A lysine projected from a helix of the target, with a tryptophan beside it and an alanine one turn away, so that a positive charge bordered a nonpolar patch. Nearby, another helix ended in an aspartate and led into a glycine and a phenylalanine. This surface, on the HTH-type transcriptional regulator MhqR from Planctomyces sp. SH-PL14, was the site for a designed nanobody.

The target sequence was: MDAHCEKIGTSPARARLMSLLHCGGSQRMTCIAEALGVSPRNVTALVDGLETDGFAEREPHPVDRRATMVRLTPAGLKWAKQNLCPLFEQYSAAFTKLPKADRVELARLLSAVRETLQAHASCGGDKG

The starting nanobody was: EVQLVESGGGLVQAGGSLRLSCVASGIDVEYHSLAWYRQPPGNERDWVATIHKKTLVYADSVKGRFTVSRDNAKNTLYLQMNSLEPEDTATYYCWDHKNKIWGQGTLVTVSS

The two are predicted to dock like this:
């Protein structure tokens, strides 16, 4: 991870944020902090950097006007696809070495855990 | 006070080349994320390419044919367009992401 990030001119934290936004779409600032396990100040710095580079932008939450959402721009989406997706394919290849039944069960369990965590997070109820 | 002015558009035959310019004032092109967008007739603006520092990102439809560059001394962003196709016909816009400012655009028409 760190060597790949250095080769493409980014940091692991920045790469994790871009991956989160690439896979999850627009996210609240507070949800980003929770997902990455970092302070709100650290999230602000990462988002500022992405915004300066033209890879992300802030936008108001559609319902809660005091909340700020972050999304990738077209350039950010393209960069993430080009530079981060090959890494995910390497992990996918390792994952496919599991028997198919185990892969299906693992995916089910991970989805259930994710849904439980989202239901308890400040972000879990905002999608309705 | 921030202003972007595009130029260099015109009529060109399919297979031809053009170089567009975007002259900036009120910002320093070296330190801003700048992009080219295009708006085909009757359609929405489409992202073409972005440059920030050493990072260049292109839309799939133009990769290999278009090249973005800048001249910091002239405070100018360029779009070199080669192997032009009729589908490249559009008004081309320069965009400064930080200030959310568009230029007025320059029309490129590619005839078959």
């Amino acid at each position: 991870m760190d060597a790949h990030c250095e080769k493409i001119g980014t940091s692991p934290a920045r790469a994790r944020l871009m991956s989160l936004l690439h896979c999850g779409g627009s996210q609240r600032m507070t949800c980003i902090a929770e997902a990455l396990g970092v302070s709100p100040r650290n999230v602000t710095a990462l988002v500022d950097g992405l915004e300066t580079d033209g890879f992300a932008e802030r936008e108001p939450h559609p319902v809660d006007r005091r909340a700020t959402m972050v999304r990738l721009t077209p350039a950010g989406l393209k960069w993430a696809k080009q530079n981060l997706c090959p890494l995910f394919e390497q992990y996918s290849a390792a994952f496919t070495k599991l028997p198919k039944a185990d892969r299906v069960e693992l995916a089910r369990l991970l989805s259930a855990v994710r849904e439980t965590l989202q239901a308890h997070a400040s972000c879990g109820g905002d999608k309705g | 006070e921030v202003q972007l002015v595009e130029s260099g558009g015109g009529l060109v035959q399919a297979g031809g080349s053009l170089r567009l310019s975007c002259v900036a004032s009120g910002i320093d092109v070296e330190y801003h994320s700048l992009a080219w967008y295009r708006q085909p007739p009757g359609n929405e603006r489409d992202w073409v390419a972005t440059i920030h520092k050493k990072t260049l990102v292109y839309a799939d439809s133009v990769k290999g044919r278009f090249t973005v560059s800048r001249d910091n001394a002239k405070n100018t962003l360029y779009l070199q367009m080669n192997s032009l196709e009729p589908e490249d016909t559009a008004t081309y816009y320069c965009w400064d992401h930080k200030n959310k400012i568009w230029g007025q655009g320059t029309l490129v028409t590619v005839s078959s």

All structures and binding changes were computed, not measured, and reflect how a structure prediction model judged each interface. Numbering is sequential along each chain and follows no antibody scheme.

In the starting model, the nanobody's framework Trp47 rested against target Pro74, Ala75 and Lys78, and its Asp60 paired with that lysine. The three CDR loops supplied the other contacts.

The first mutant combined Ser33Leu, His52Tyr, Thr55Val and Lys100Thr. Binder Ser33 and His52 had hydrogen-bonded to target Asp53, Thr55 had grazed target Phe55 and Trp79, and Lys100 had formed a salt bridge with target Glu57. The set was predicted to diminish binding greatly. No reliable pose emerged, possibly because larger side chains crowded Asp53, though no single substitution could be blamed.

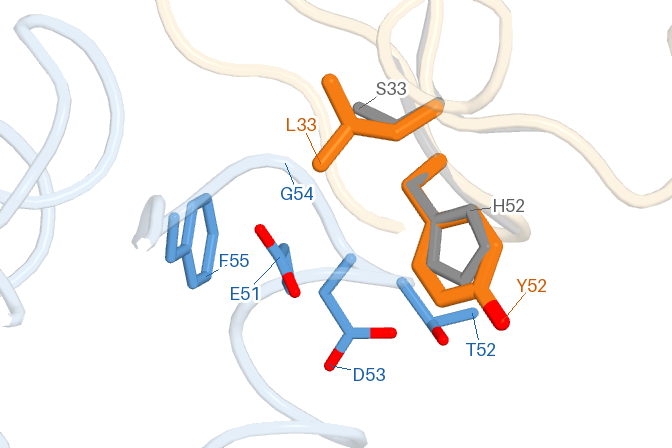
His52Tyr and Ser33Leu are laid onto the earlier pose near target Thr52, Asp53 and Gly54, with old side chains gray, new ones orange and target residues blue. In every panel, a dashed line is a polar contact in that particular model; some don't hold up in repeat predictions, and the text doesn't count them.

Val57Asp altered a CDR2 valine nestled against target Phe55, Lys78 and Trp79. Predicted binding fell sharply, and the nanobody could not be placed with confidence. Stripping water from a carboxylate beside aromatic rings probably cost more than the nearby lysine could repay.

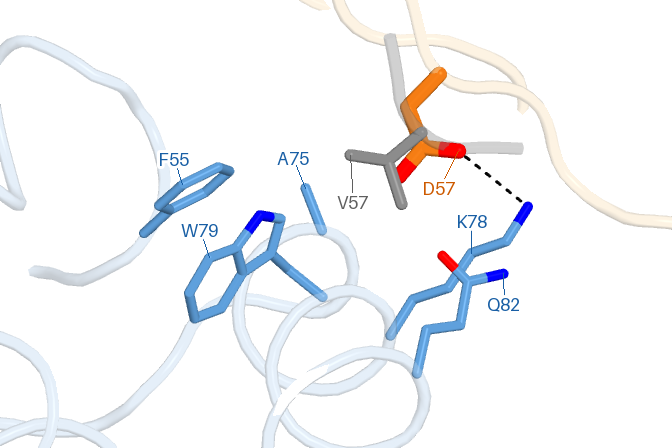
Val57Asp is shown among target Phe55, Ala75, Lys78 and Trp79.

Next door, Tyr58Asp replaced a tyrosine that only brushed target Lys78. This substitution was predicted to boost binding. Asp58 made a backbone hydrogen bond and a salt bridge to the lysine, suggesting that an acid suited the rim of the nonpolar patch. The mutant became the current lead.

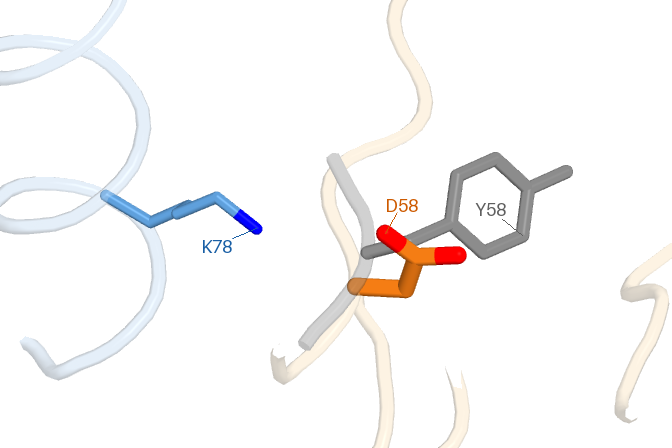
Tyr58Asp is shown beside target Lys78.

Thr50Leu, Val57Arg, Asp58Gln and His97Arg came together. Binder Thr50 had touched target Ala75, Val57 the aromatic patch and Asp58 the lysine, while His97 in CDR3 lay against target Glu51 and Gly54 and hydrogen-bonded to the backbone of Ala56. Modelled binding was greatly diminished, with no dependable pose. Adding a positive charge and removing a negative one near target Lys78 may have contributed.

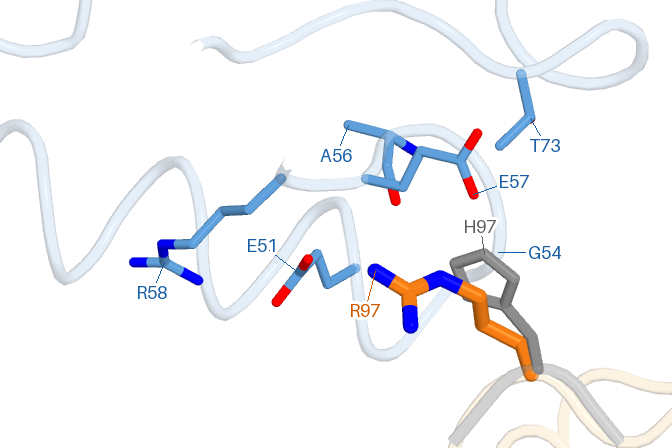
His97Arg is laid onto the earlier pose near target Glu51, Gly54, Ala56 and Glu57.

Val57Phe put a ring where the valine met target Phe55, Lys78 and Trp79. It was predicted to diminish binding severely. The ring also reached target Ala75, and new contacts appeared elsewhere, but the binder lost the His52 and His97 hydrogen bonds and the Asp58 salt bridge. The extra bulk apparently shifted the rest of the interface.

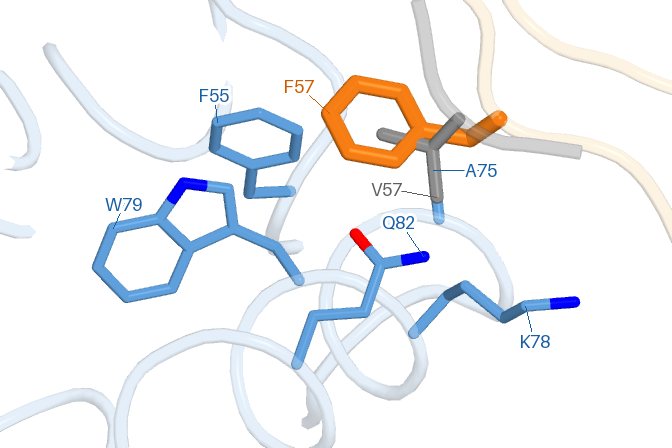
Val57Phe is shown with target Phe55, Ala75, Lys78 and Trp79.

Thr50Phe enlarged the CDR2 residue resting on target Ala75. Predicted binding diminished, although the phenylalanine kept that contact and extended to target Gly54 and Phe55. The contacts did not explain the loss.

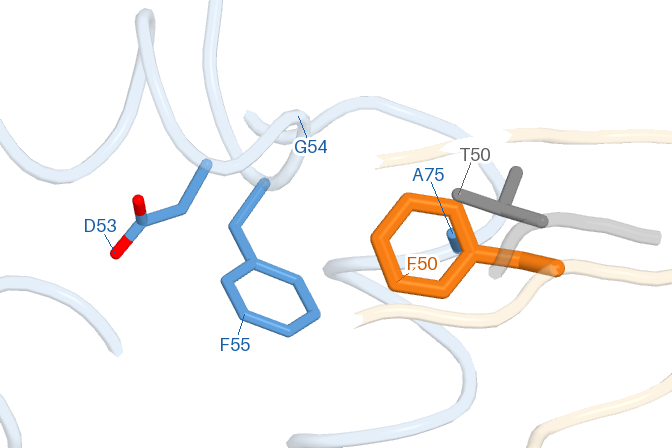
Thr50Phe is shown near target Asp53, Gly54, Phe55 and Ala75.

Thr50Arg gave the same neighbor of target Ala75 a long, charged side chain. The model predicted a steep drop in binding and found no convincing pose. This largely nonpolar spot probably offered little to compensate for burying a charge.

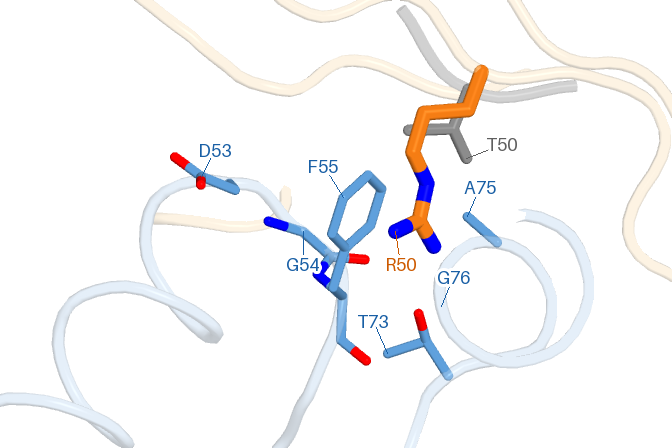
Thr50Arg is laid onto the earlier pose near target Asp53, Gly54, Phe55 and Ala75.

Another mutant carried His52Asn, Thr55Ile, Val57Trp and His97Tyr. The binder's histidines had engaged the target stretch from Glu51 to Ala56, while its Val57 sat on the aromatic patch and Thr55 skirted it. Together they were predicted to diminish binding greatly. Asn52 bonded to the backbone of target Asp53, Ile55 found no lasting partner, Tyr97 touched only target Gly54, and Trp57 spread to target Ala75. As with phenylalanine, excess bulk at position 57 was a plausible cause.

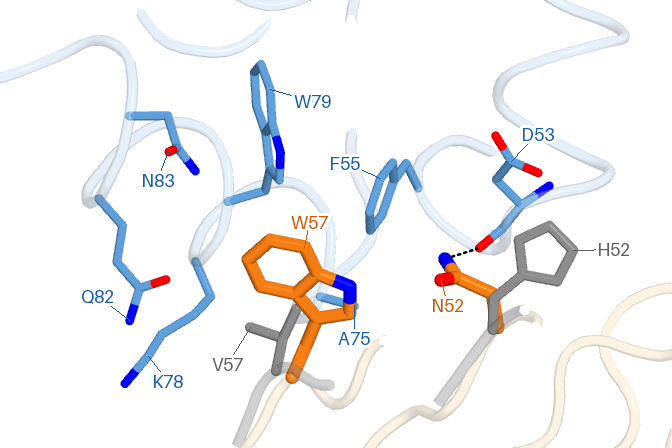
Val57Trp and His52Asn are shown with target Asp53, Phe55, Lys78 and Trp79.

His52Arg, Asp58Trp, Ala59Leu and His97Lys replaced those same histidines, the acid paired with target Lys78, and an alanine that grazed it. Computed binding was much diminished, and the pose was uncertain. Losing several polar interactions at once was a likely reason.

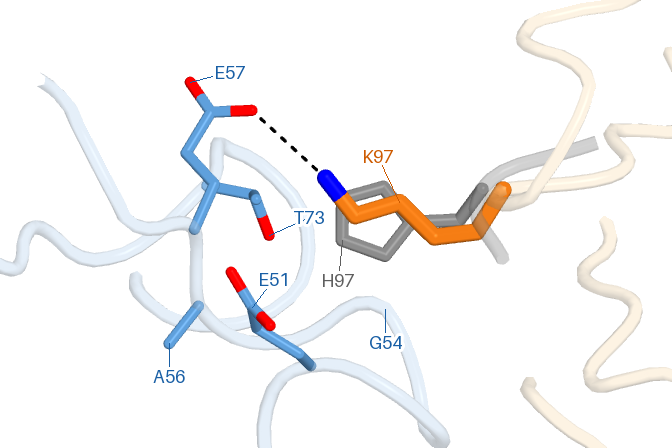
His97Lys is shown near target Glu51, Gly54, Ala56 and Glu57.

Ser33Ala removed the hydroxyl from a CDR1 serine that lay against target Asp53 and hydrogen-bonded to its backbone. The change was predicted to boost binding. Alanine made only glancing contact with target Thr52, Asp53 and Gly54, and the binder's Asp58 lost its salt bridge, so the contacts left the gain unexplained. A methyl group may simply have been cheaper to bury. Ala33 joined Asp58 in the current lead.

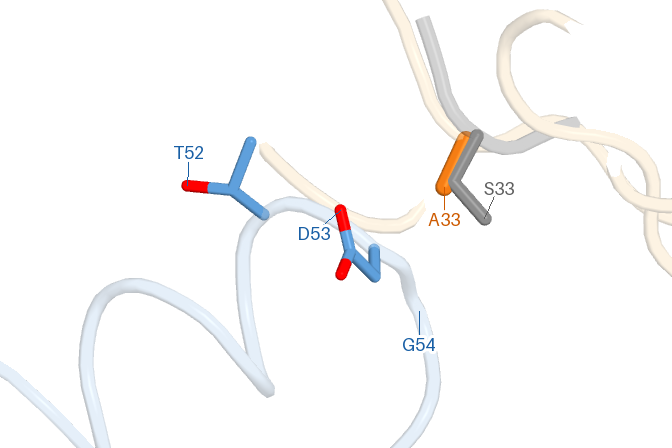
Ser33Ala is shown beside target Thr52, Asp53 and Gly54.

His52Leu exchanged the CDR2 histidine that leaned on target Thr52 and Asp53 and hydrogen-bonded to the latter. Binding was predicted to diminish. Leucine retained only packing against Asp53, although the binder's Asp58 regained its salt bridge. A polar ring probably made a better neighbor for the target's carboxylate.

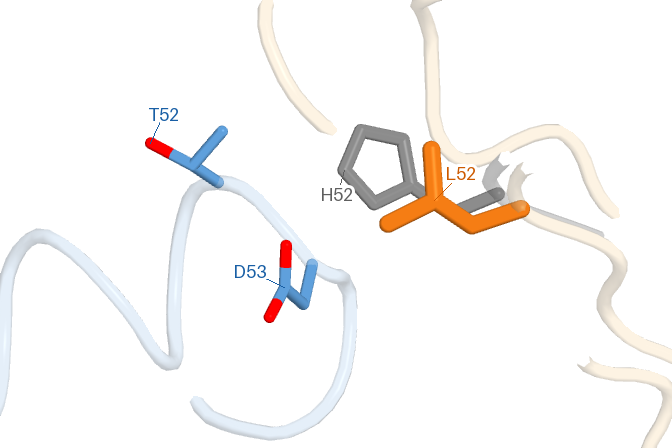
His52Leu is shown beside target Thr52 and Asp53.

Asp28Ile changed a CDR1 residue with no persistent target contact. Predicted binding stayed about the same. Isoleucine likewise found no partner, presumably because the position lay outside the interface, and it was not kept.

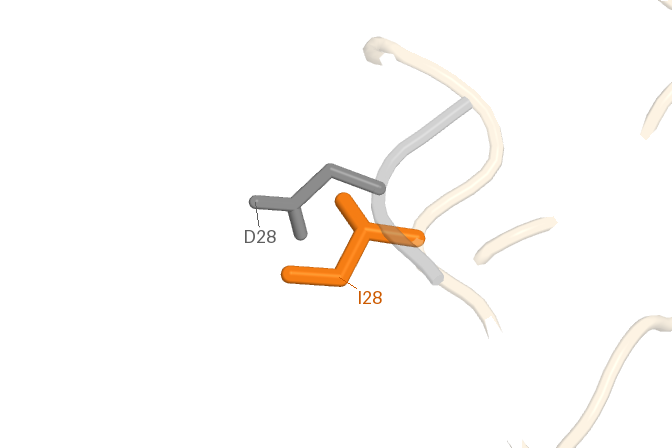
Asp28Ile is shown with no target residue close enough to draw.

His52Asp placed an acid where the histidine had bonded to target Asp53. This was predicted to diminish binding drastically, and no trustworthy pose remained. Repulsion between carboxylates would explain why it fared worse than leucine.

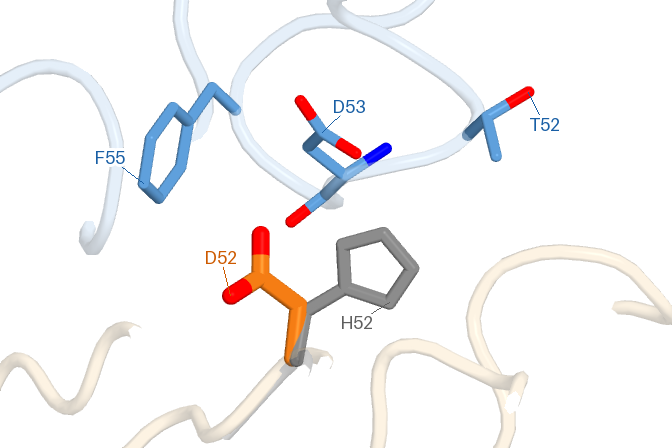
His52Asp is shown near target Thr52, Asp53 and Phe55.

Lys100Arg altered a CDR3 lysine that by now only skimmed target Glu57. It left modelled binding essentially unchanged. The arginine hydrogen-bonded to the backbone of target Arg58, but such a peripheral bond may have been worth little more than one to water. The current lead kept its lysine.

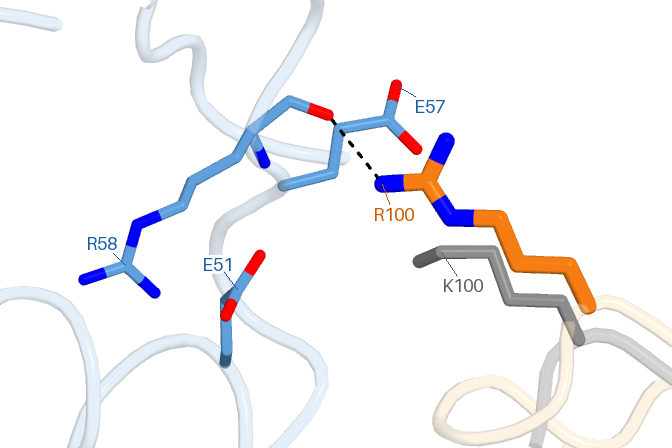
Lys100Arg is shown with target Glu51, Glu57 and Arg58.

Asp58Tyr, Ala59Met, His97Glu and Lys100Leu changed two binder residues beside target Lys78 and two facing the target stretch from Glu51 to Glu57. The combination was predicted to diminish binding. The nanobody adopted a different pose, in which Glu97 formed a salt bridge with target Arg14 and a hydrogen bond with Ser11, and Leu100 met target Ala13, Val38 and Leu46. Binder Tyr58 and Met59 made no stable contact. The new surface seemingly failed to make up for the old one.

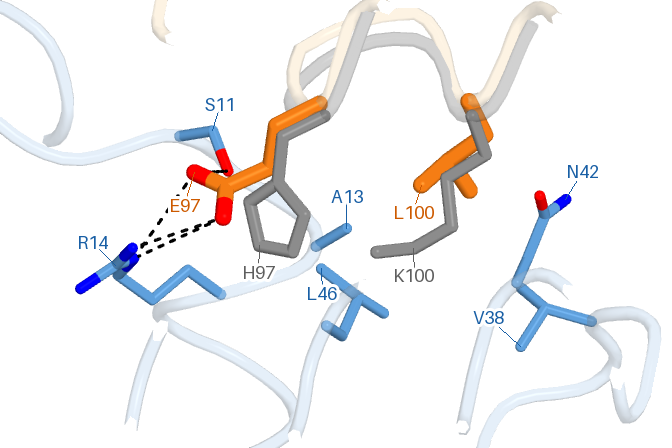
His97Glu and Lys100Leu are shown near target Ser11, Ala13, Arg14, Val38 and Leu46, with the old binder laid onto the new pose.

Ala33Asn, Thr55Tyr, Ala59Gln and His97Arg enlarged three residues in light contact with the target and replaced the histidine bonded to target Ala56. A large loss of binding was predicted, with no credible pose. Crowding near target Asp53 and Gly54 was one possibility, but the effects could not be separated.

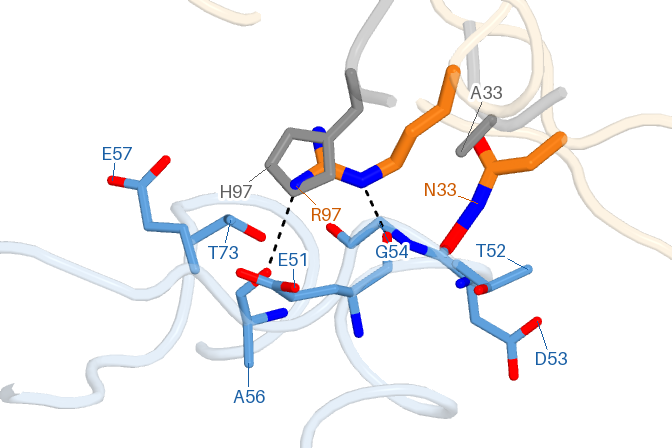
His97Arg and Ala33Asn are shown near target Glu51, Asp53, Gly54 and Ala56.

Asp28Pro, Thr50Phe, Val57Leu and His97Tyr were also combined. Binder Asp28 had lain clear of the target, Thr50 on target Ala75, Val57 on the aromatic patch, and His97 against target Glu51, Gly54 and Ala56. This mutant was predicted to boost binding and became the current lead. Phe50 covered target Gly54, Phe55 and Ala75, while Leu57 traded target Phe55 for Ala75 and kept Lys78 and Trp79. Tyr97 rested on target Gly54, and Pro28 remained out of contact. Elsewhere, binder Asp58 recovered its salt bridge and Lys98 reached target Thr52, whereas His52 lost that threonine and its hydrogen bond to Asp53. Because Thr50Phe alone had been unfavorable in an earlier lead, its effect probably depended on its neighbors, and no single substitution could take the credit.

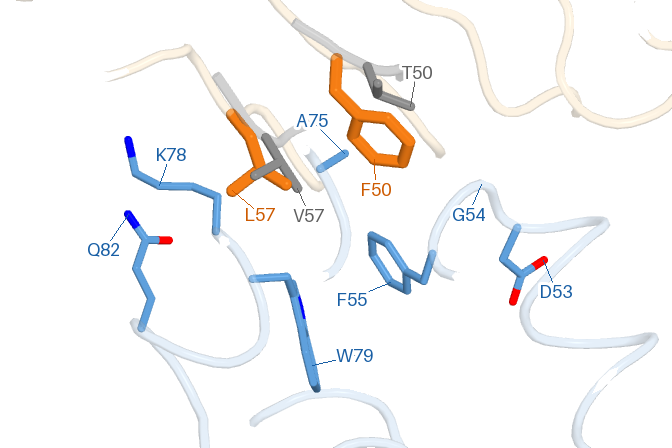
Val57Leu and Thr50Phe are shown with target Gly54, Phe55, Ala75, Lys78 and Trp79.

That mutant was the best design overall, with a confidently modelled interface and predicted binding far above that of the start. It carried Asp28Pro, Ser33Ala, Thr50Phe, Val57Leu, Tyr58Asp and His97Tyr.

Its sequence was: EVQLVESGGGLVQAGGSLRLSCVASGIPVEYHALAWYRQPPGNERDWVAFIHKKTLLDADSVKGRFTVSRDNAKNTLYLQMNSLEPEDTATYYCWDYKNKIWGQGTLVTVSS

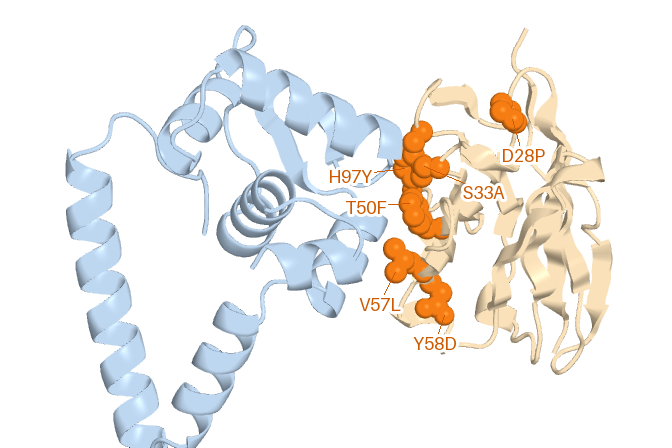
The final complex is shown with the target pale blue, the binder pale orange and the side chains that differ from the start as orange spheres.

The predictions favored a binder that addressed both parts of target Lys78, with Trp47 and an aliphatic residue at 57 packed around it and aspartates at 58 and 60 meeting its charge. Position 57 suited valine, or leucine in the final combination, and every mutant with a charge or an aromatic ring there fared badly. Opposite target Ala75, binder position 50 accepted threonine but not arginine, and phenylalanine succeeded only in company that included Leu57 and Tyr97.

Around target Asp53 and Gly54, the models preferred a small alanine at binder position 33, histidine at 52, and histidine or, in combination, tyrosine at 97. An acid at 52 was especially disfavored, whereas single substitutions at 28 and 100 mattered little. Extra contacts alone were a poor guide, and predicted binding seemed to depend more on side chains that fitted together, with charges kept to the rim of the nonpolar patch.